# An antibody Fv against a Geoglobus UPF0033 protein

A tyrosine projects from a helix of the UPF0033 domain-containing protein from Geoglobus, offering a binder both an aromatic face and a hydroxyl. The site considered here spans that helix and a neighbouring strand. Every structure and outcome described below is computed, not measured.

Target sequence, possibly one domain of the protein: MRVIDLRGQKCMNHILKLEKEFRDAGEVFAAITDDESAIYDIPVWASSKGIEILEIRREGGLLKFLMRK

Starting antibody Fv: VH: QVQLQESGPGLVKPSETLSLTCTVSGGSISGYDWSWIRQPPGKGLEWIGYIAYSGGTIYNPSLKSRVTISVDTSKKQFSLKLSSVTAADTAVYYCARGDRSRRKFALDIWGQGTMVTVSS VL: QSALTQPASVSGSPGQSITISCTGTSSNVGGVYGVSWYQQHPGKAPKFMIYDVSRRASGVSNRFSGSKSGNTASLTISGLQAEDEADYYCSSADNSIRLAFGGGTKLTVL

Predicted structure:
Amino acid sequence: MRVIDLRGQKCMNHILKLEKEFRDAGEVFAAITDDESAIYDIPVWASSKGIEILEIRREGGLLKFLMRK
Amino acid sequence: QVQLQESGPGLVKPSETLSLTCTVSGGSISGYDWSWIRQPPGKGLEWIGYIAYSGGTIYNPSLKSRVTISVDTSKKQFSLKLSSVTAADTAVYYCARGDRSRRKFALDIWGQGTMVTVSS
Amino acid sequence: QSALTQPASVSGSPGQSITISCTGTSSNVGGVYGVSWYQQHPGKAPKFMIYDVSRRASGVSNRFSGSKSGNTASLTISGLQAEDEADYYCSSADNSIRLAFGGGTKLTVL
Repeated sequence: MRVIDLRGQKCMNHILKLEKEFRDAGEVFAAITDDESAIYDIPVWASSKGIEILEIRREGGLLKFLMRK
Repeated sequence: QVQLQESGPGLVKPSETLSLTCTVSGGSISGYDWSWIRQPPGKGLEWIGYIAYSGGTIYNPSLKSRVTISVDTSKKQFSLKLSSVTAADTAVYYCARGDRSRRKFALDIWGQGTMVTVSS
Repeated sequence: QSALTQPASVSGSPGQSITISCTGTSSNVGGVYGVSWYQQHPGKAPKFMIYDVSRRASGVSNRFSGSKSGNTASLTISGLQAEDEADYYCSSADNSIRLAFGGGTKLTVL
């Protein structure tokens, strides 16, 4: 399973990196980030692409999103 | 200081489109999420959907085939269209602001509500 | 119906404490978006009371407190007063950031 690393990205840069990299990911993939604003930005992006959010976890200072195309 | 005011027809015929506008005064429309909520008489609150500050929309799945929410930043307004209405859509309709600074989505400012009756 | 479960009614006497529960799933109440509470008097719009589980909105009395354990959030009102008689709604977002409300709880102060 591909894990897209968004650490160090802020605001819409999460979305730009996701948009660039999700196409090469498999049907199920993950993204991790250290920016709390992603808690809203990633789900809105996923909805626009028809991507299902399977799970969101907080692990220390990180947010982890498990997604299905 | 910031105030929300719903406006639109109070009576809508079955099968037609319910159309409401929320006007924002005393503040900016940019940078916030904007929700519509309804409450049938004597019943609980039902979230309809919102438009995020980024322009993306999220809708209640039970309504999403009939709902469109849009924003006009120049008029400081956001709107609700609900198509193909029936008597079940009779409710008080509220608009509300979501403040992203709280990070845990919350509706911190509400309009006073407007009653919409669906009847022939 | 409502995605979040609240008791239909709760009652208490002036000066007592009461607790209103709000049960959801690990995706919403038990998830990462927190829980909010709203007070609604008859004929009025809902009033923003609590956000992020336990934070009070500006101007809200410290008699109102919120907490969460697992998939259940709680609103506790201490020192009940007649004006606390109202309907109370919880809300939470799920993993798809779709907001849901509880069915509402009518608080009666006897």

Numbering runs sequentially along each chain. Antibody residues are labelled heavy-chain or light-chain, and unlabelled residues in contacts belong to the target. Each round applies one or two swaps to the incumbent, the best design so far.

At the start, heavy-chain CDR-H3 gathers around the target's tyrosine, Y40, and reaches E36. Light-chain V32 and Y33 bridge helix residue I39 and strand residue I56, while light-chain N95 lies against I53 and I56.

## The helix around Y40 and its flanks

Round 1 combines heavy-chain G98→N and K104→Y, and predicted affinity increases greatly. The lysine held its positive charge near the target's R58, whereas the tyrosine is neutral and keeps the backbone hydrogen bond to Y40. The asparagine only grazes Y40. Relief of repulsion is a plausible cause, although the swaps are not tested separately. Both pass into the new incumbent.

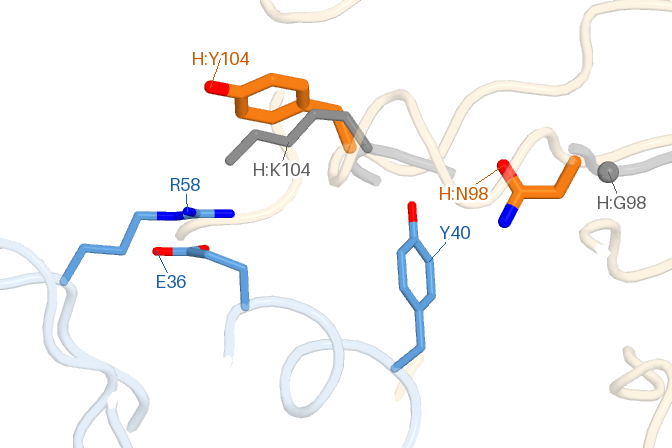
Heavy-chain K104→Y and G98→N near E36, Y40 and R58, with old side chains gray, new ones orange and target residues blue. Each close-up shows one of several predicted models, with close polar atoms joined by dashes; the description keeps to bonds found in a majority of the models.

In round 2, heavy-chain R103→N with light-chain I97→M is strongly disfavored by the calculation. Methionine keeps the isoleucine's contacts with Y40 and P43 and adds V44. Asparagine, however, gives up the arginine's salt bridge to E36, which makes the lost charge the likelier culprit.

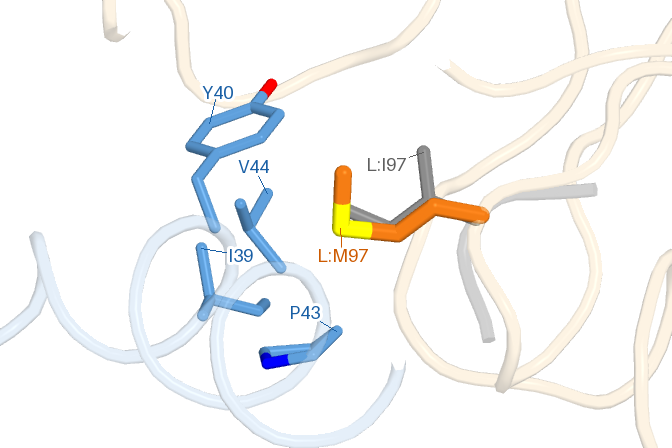
Light-chain I97→M beside target I39, Y40, P43 and V44.

Round 3 makes heavy-chain Y50→V alone, and the modelled interaction gets weaker. The tyrosine brushes Y40 and V44, while the shorter valine makes no lasting contact. So light a touch hardly explains the result, and the ring may also support neighbouring loops.

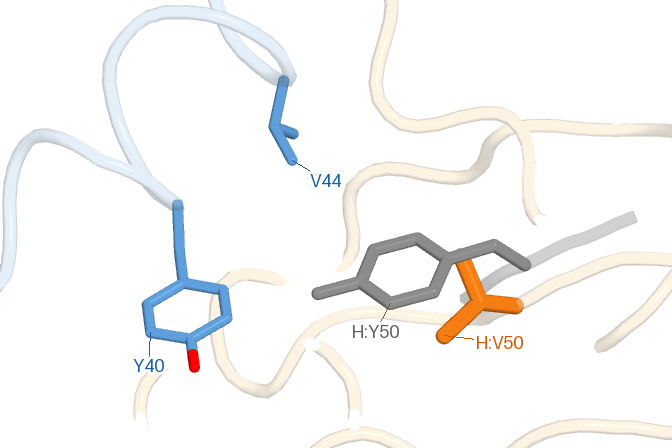
Heavy-chain Y50→V near target Y40 and V44.

Round 4 pairs light-chain Y33→L and S96→R, which is computed to be very unfavorable. The tyrosine lay against I39 and I56 and hydrogen-bonded to the I39 backbone, a bond leucine's side chain cannot form. The variant cannot be placed reliably on the target, so its contacts cannot apportion the blame.

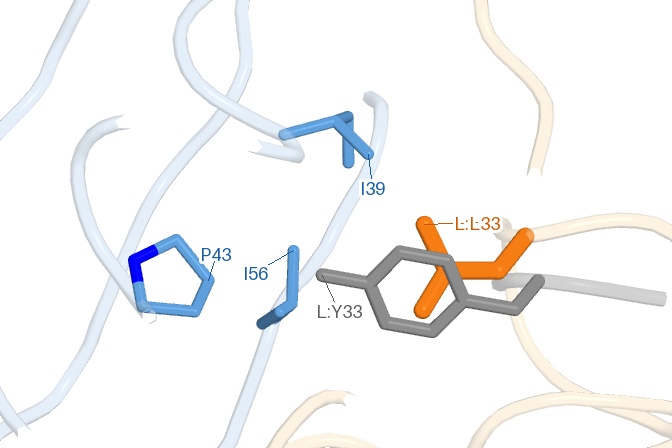
Light-chain Y33→L with target I39, P43 and I56.

## The strand edge and the end of the helix

Light-chain S96→N, the only swap in round 5, is favored by the calculation. Serine merely skimmed P43 and I53. Asparagine rests against I53 and hydrogen-bonds to both its backbone and E52, suggesting that the longer amide suits the strand's exposed polar groups. Light-chain N95 also gains a bond to the L54 backbone. This design becomes the incumbent.

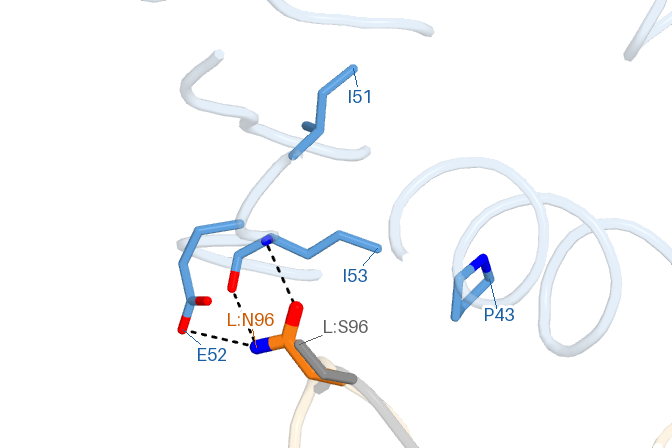
Light-chain S96→N among target P43, I51, E52 and I53.

Round 6 introduces heavy-chain T57→N and N98→L, leaving predicted affinity essentially unchanged. Heavy-chain position 57 loses its backbone hydrogen bond to S47, position 98 loses its faint contact with Y40, and the antibody settles differently. Neither contact seems essential, and the incumbent stands.

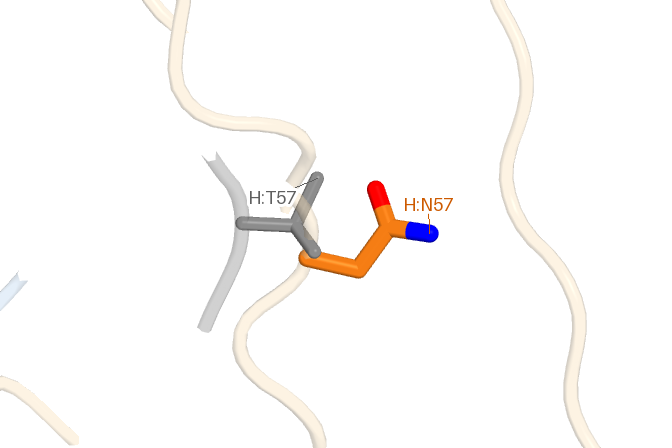
Heavy-chain T57→N, with no target residue near enough to be drawn.

With heavy-chain I58→L and light-chain Y33→V in round 7, the modelled interaction gets much weaker. Leucine retains V44 and adds P43. Valine still touches I39 but loses both the backbone bond and the reach to I56, so the loss more plausibly lies with the light chain.

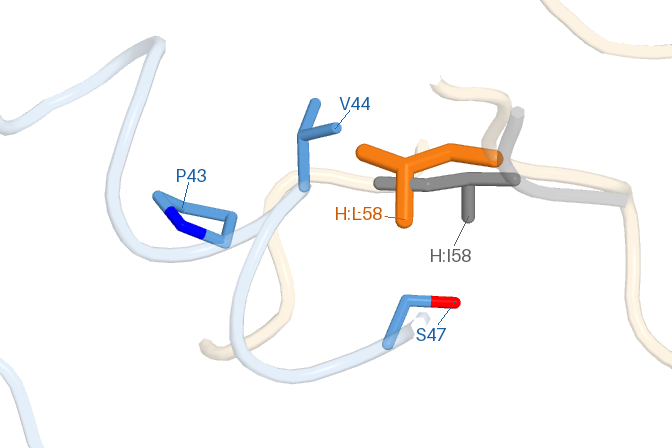
Heavy-chain I58→L near target P43, V44 and S47.

## Helix and strand together

Round 8 brings heavy-chain R102→W and light-chain N95→Y, and predicted affinity increases. Where arginine only grazed Y40, tryptophan spreads across E36, S37, I39 and Y40. The tyrosine gives up asparagine's bond to the L54 backbone but lies along the strand from I53 to I56.

The antibody also repositions, bringing heavy-chain D33 and Y53 against Y40, with a hydrogen bond from the aspartate. Broad rings probably suit both surfaces, though neither swap can claim the gain alone. The incumbent now carries both.

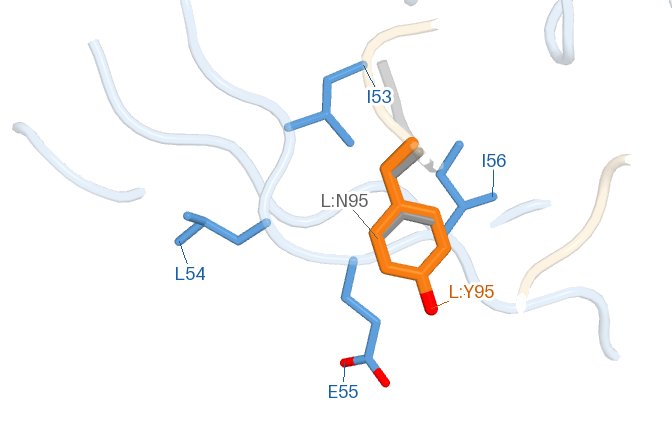
Light-chain N95→Y along target I53, L54, E55 and I56.

In round 9, heavy-chain R103→E with light-chain Y33→S is computed to be unfavorable. Glutamate replaces the salt bridge to E36 with a nearby like charge, and serine keeps none of the tyrosine's contacts. Either could account for the decline. Heavy-chain D33 and Y53 also leave Y40.

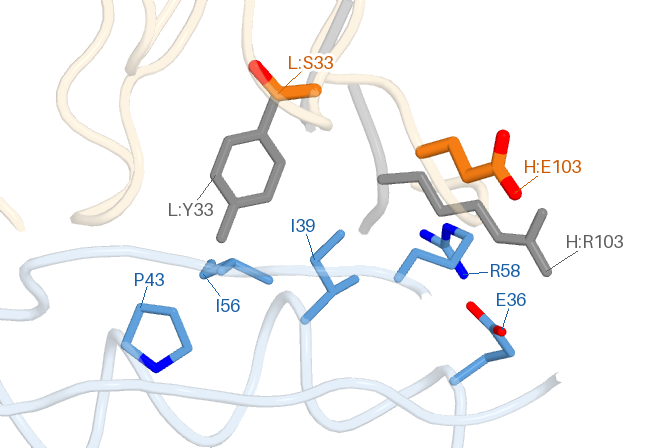
Heavy-chain R103→E and light-chain Y33→S with target E36, I39, P43, I56 and R58.

Round 10 tries light-chain V32→Y and Y95→A, and predicted affinity decreases sharply. The new tyrosine keeps I39 and I56, reaches L63 and hydrogen-bonds to R58. Alanine, though, retains only I53 along the strand, and heavy-chain D33 and Y53 again lose Y40. The added contacts evidently do not compensate.

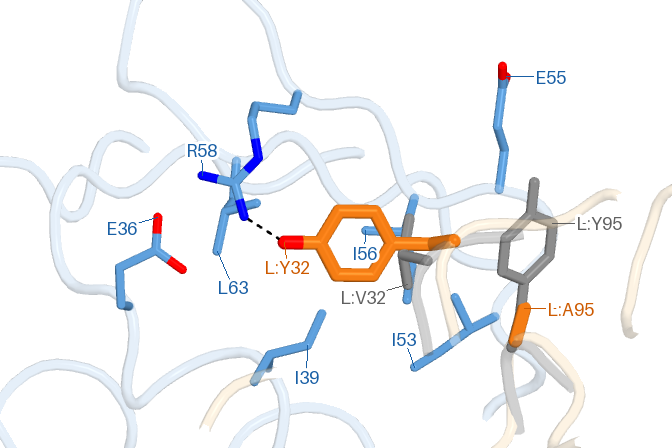
Light-chain V32→Y and Y95→A with target I39, I53, E55, I56, R58 and L63.

Round 11 changes only light-chain Y95→E, a swap the calculation strongly disfavors. Glutamate still meets I53 and I56 but no longer L54 or E55. Here the effect belongs to one position, and it probably reflects the missing ring, perhaps worsened by an acid facing an already acidic strand.

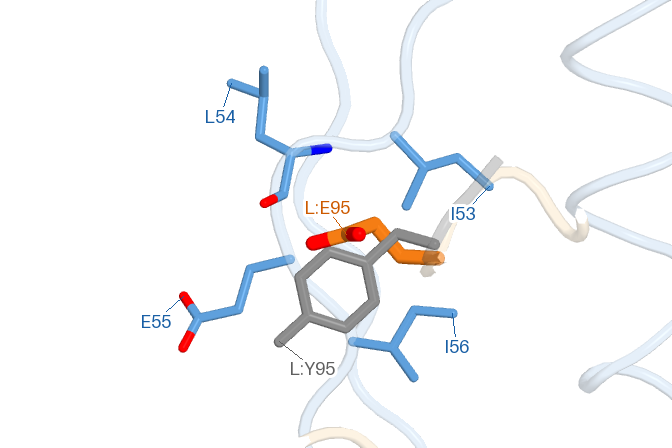
Light-chain Y95→E facing target I53, L54, E55 and I56.

Heavy-chain I58→M accompanies light-chain Y33→S in round 12, and the modelled interaction becomes far weaker. Methionine lies against V44 and S47, where isoleucine only skimmed S47. Serine again fails to engage the target, and the antibody moves, drawing heavy-chain D33 and Y53 off Y40. Extra contact at the helix end appears a poor exchange.

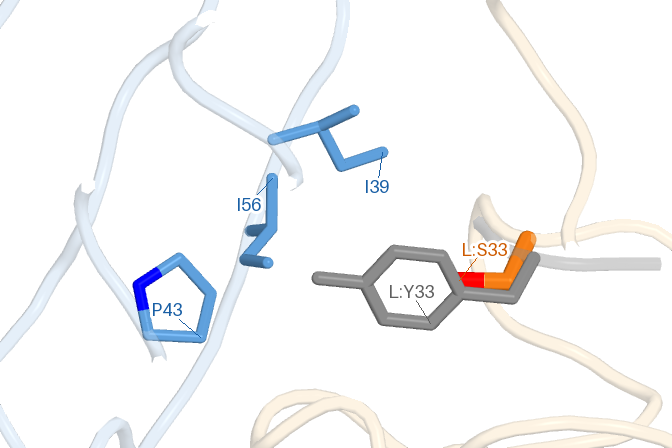
Light-chain Y33→S near target I39, P43 and I56.

For round 13, heavy-chain R103→G and light-chain Y33→Q, predicted affinity decreases. Glycine forfeits the E36 salt bridge, and glutamine, despite being able to form hydrogen bonds, finds no stable partner. In the altered orientation heavy-chain R100 pairs with D41, which may cushion the loss.

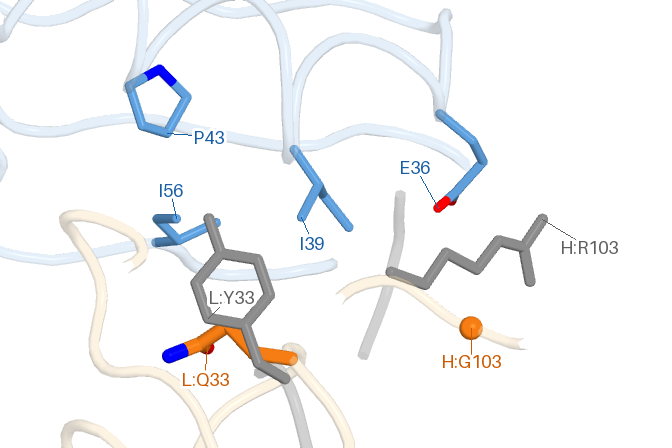
Light-chain Y33→Q and heavy-chain R103→G with target E36, I39, P43 and I56.

Round 14, heavy-chain I58→V with light-chain Y95→T, is computed to be highly unfavorable. Valine brushes S47 just as isoleucine did, while threonine keeps only I56 of the tyrosine's strand contacts. The uncovered strand is the likelier cause, in line with the alanine and glutamate variants.

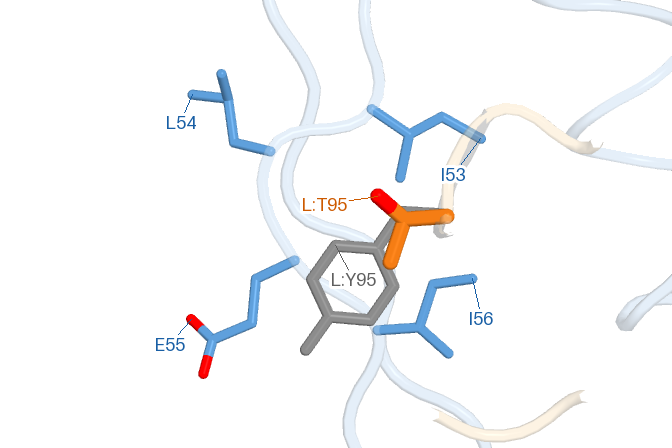
Light-chain Y95→T beside target I53, L54, E55 and I56.

## The pocket for Y40

Round 15 makes heavy-chain D33→N and Y53→F, and the calculation is essentially indifferent. Asparagine preserves the aspartate's hydrogen bond and close fit to Y40. Phenylalanine keeps the ring contact and adds a backbone hydrogen bond. The antibody's charge and hydroxyl thus seem dispensable here, and the incumbent is retained.

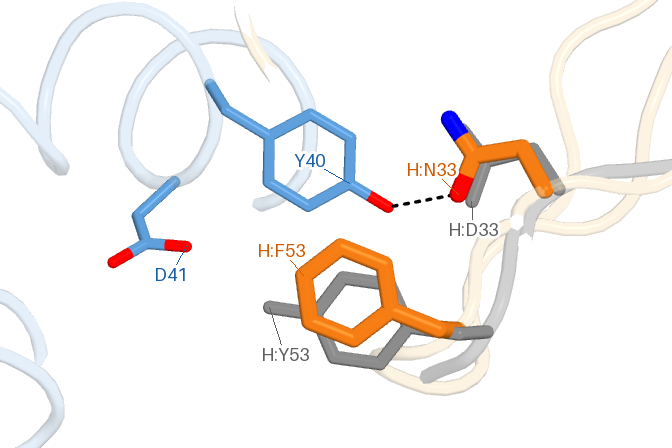
Heavy-chain D33→N and Y53→F near target Y40 and D41.

## CDR-L3 along the strand

Round 16 reverts light-chain N96→S, and the modelled interaction weakens greatly. Serine loses the contact with I53 and the bond to its backbone. Heavy-chain D33 and Y53 disengage from Y40 as well, suggesting that this asparagine helps seat the whole antibody.

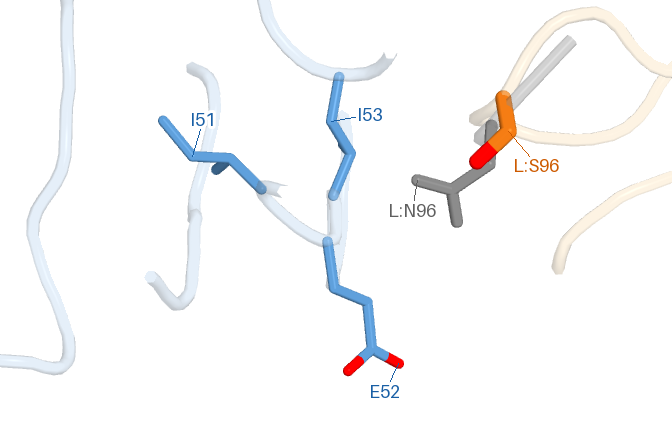
Light-chain N96→S near target I51, E52 and I53.

In round 17, light-chain Y95→W and N96→Y are heavily disfavored by the calculation. Tryptophan covers the same stretch of strand as tyrosine did. The ring replacing asparagine, however, only skims E52 and I53 and lacks the backbone bond, and heavy-chain D33 and Y53 lose Y40. The resemblance to round 16 implicates the missing amide, without clearing tryptophan.

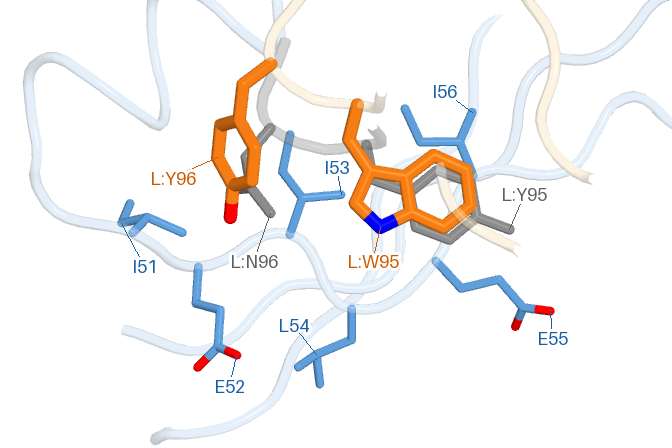
Light-chain Y95→W and N96→Y along target residues I51 to I56.

## What the target asks of a binder

The best design is the incumbent from round 8, carrying heavy-chain G98→N, R102→W and K104→Y and light-chain N95→Y and S96→N. The calculation favors it greatly over the start and models its interface with confidence.

Final sequence: VH: QVQLQESGPGLVKPSETLSLTCTVSGGSISGYDWSWIRQPPGKGLEWIGYIAYSGGTIYNPSLKSRVTISVDTSKKQFSLKLSSVTAADTAVYYCARNDRSWRYFALDIWGQGTMVTVSS VL: QSALTQPASVSGSPGQSITISCTGTSSNVGGVYGVSWYQQHPGKAPKFMIYDVSRRASGVSNRFSGSKSGNTASLTISGLQAEDEADYYCSSADYNIRLAFGGGTKLTVL

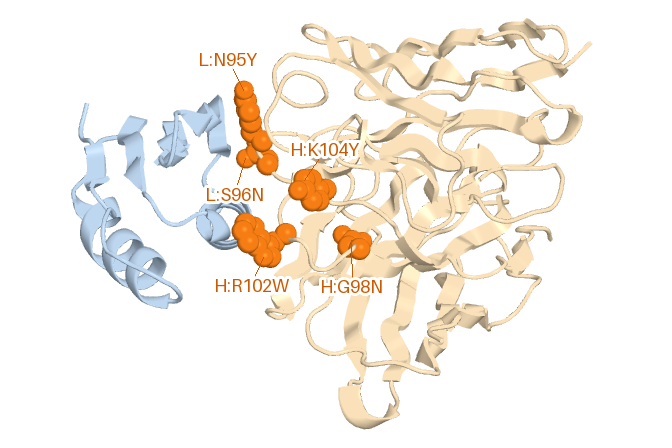
The final complex, with the target pale blue, the antibody pale orange and side chains that differ from the start as orange spheres.

On the helix, the predictions favor enclosing Y40 with rings, here heavy-chain Y53, W102 and F105, and a hydrogen-bond partner at heavy-chain 33, either acid or amide. They also favor a positive charge facing E36, supplied by heavy-chain R103, and keeping tyrosine at heavy-chain 50.

On the strand, they favor a ring at light-chain 95 lying from I53 to I56, and asparagine at light-chain 96 bonding to the I53 backbone. Light-chain Y33 ties helix to strand through I39 and I56. Every design lacking it is computed to be worse, although it is never swapped alone.

The predictions argue against small or acidic side chains at light-chain 95, against trading the adjacent amide for serine or bulk, and probably against like charges near E36 or R58. Added contact around P43, V44 and S47 never makes up for losing an anchor elsewhere.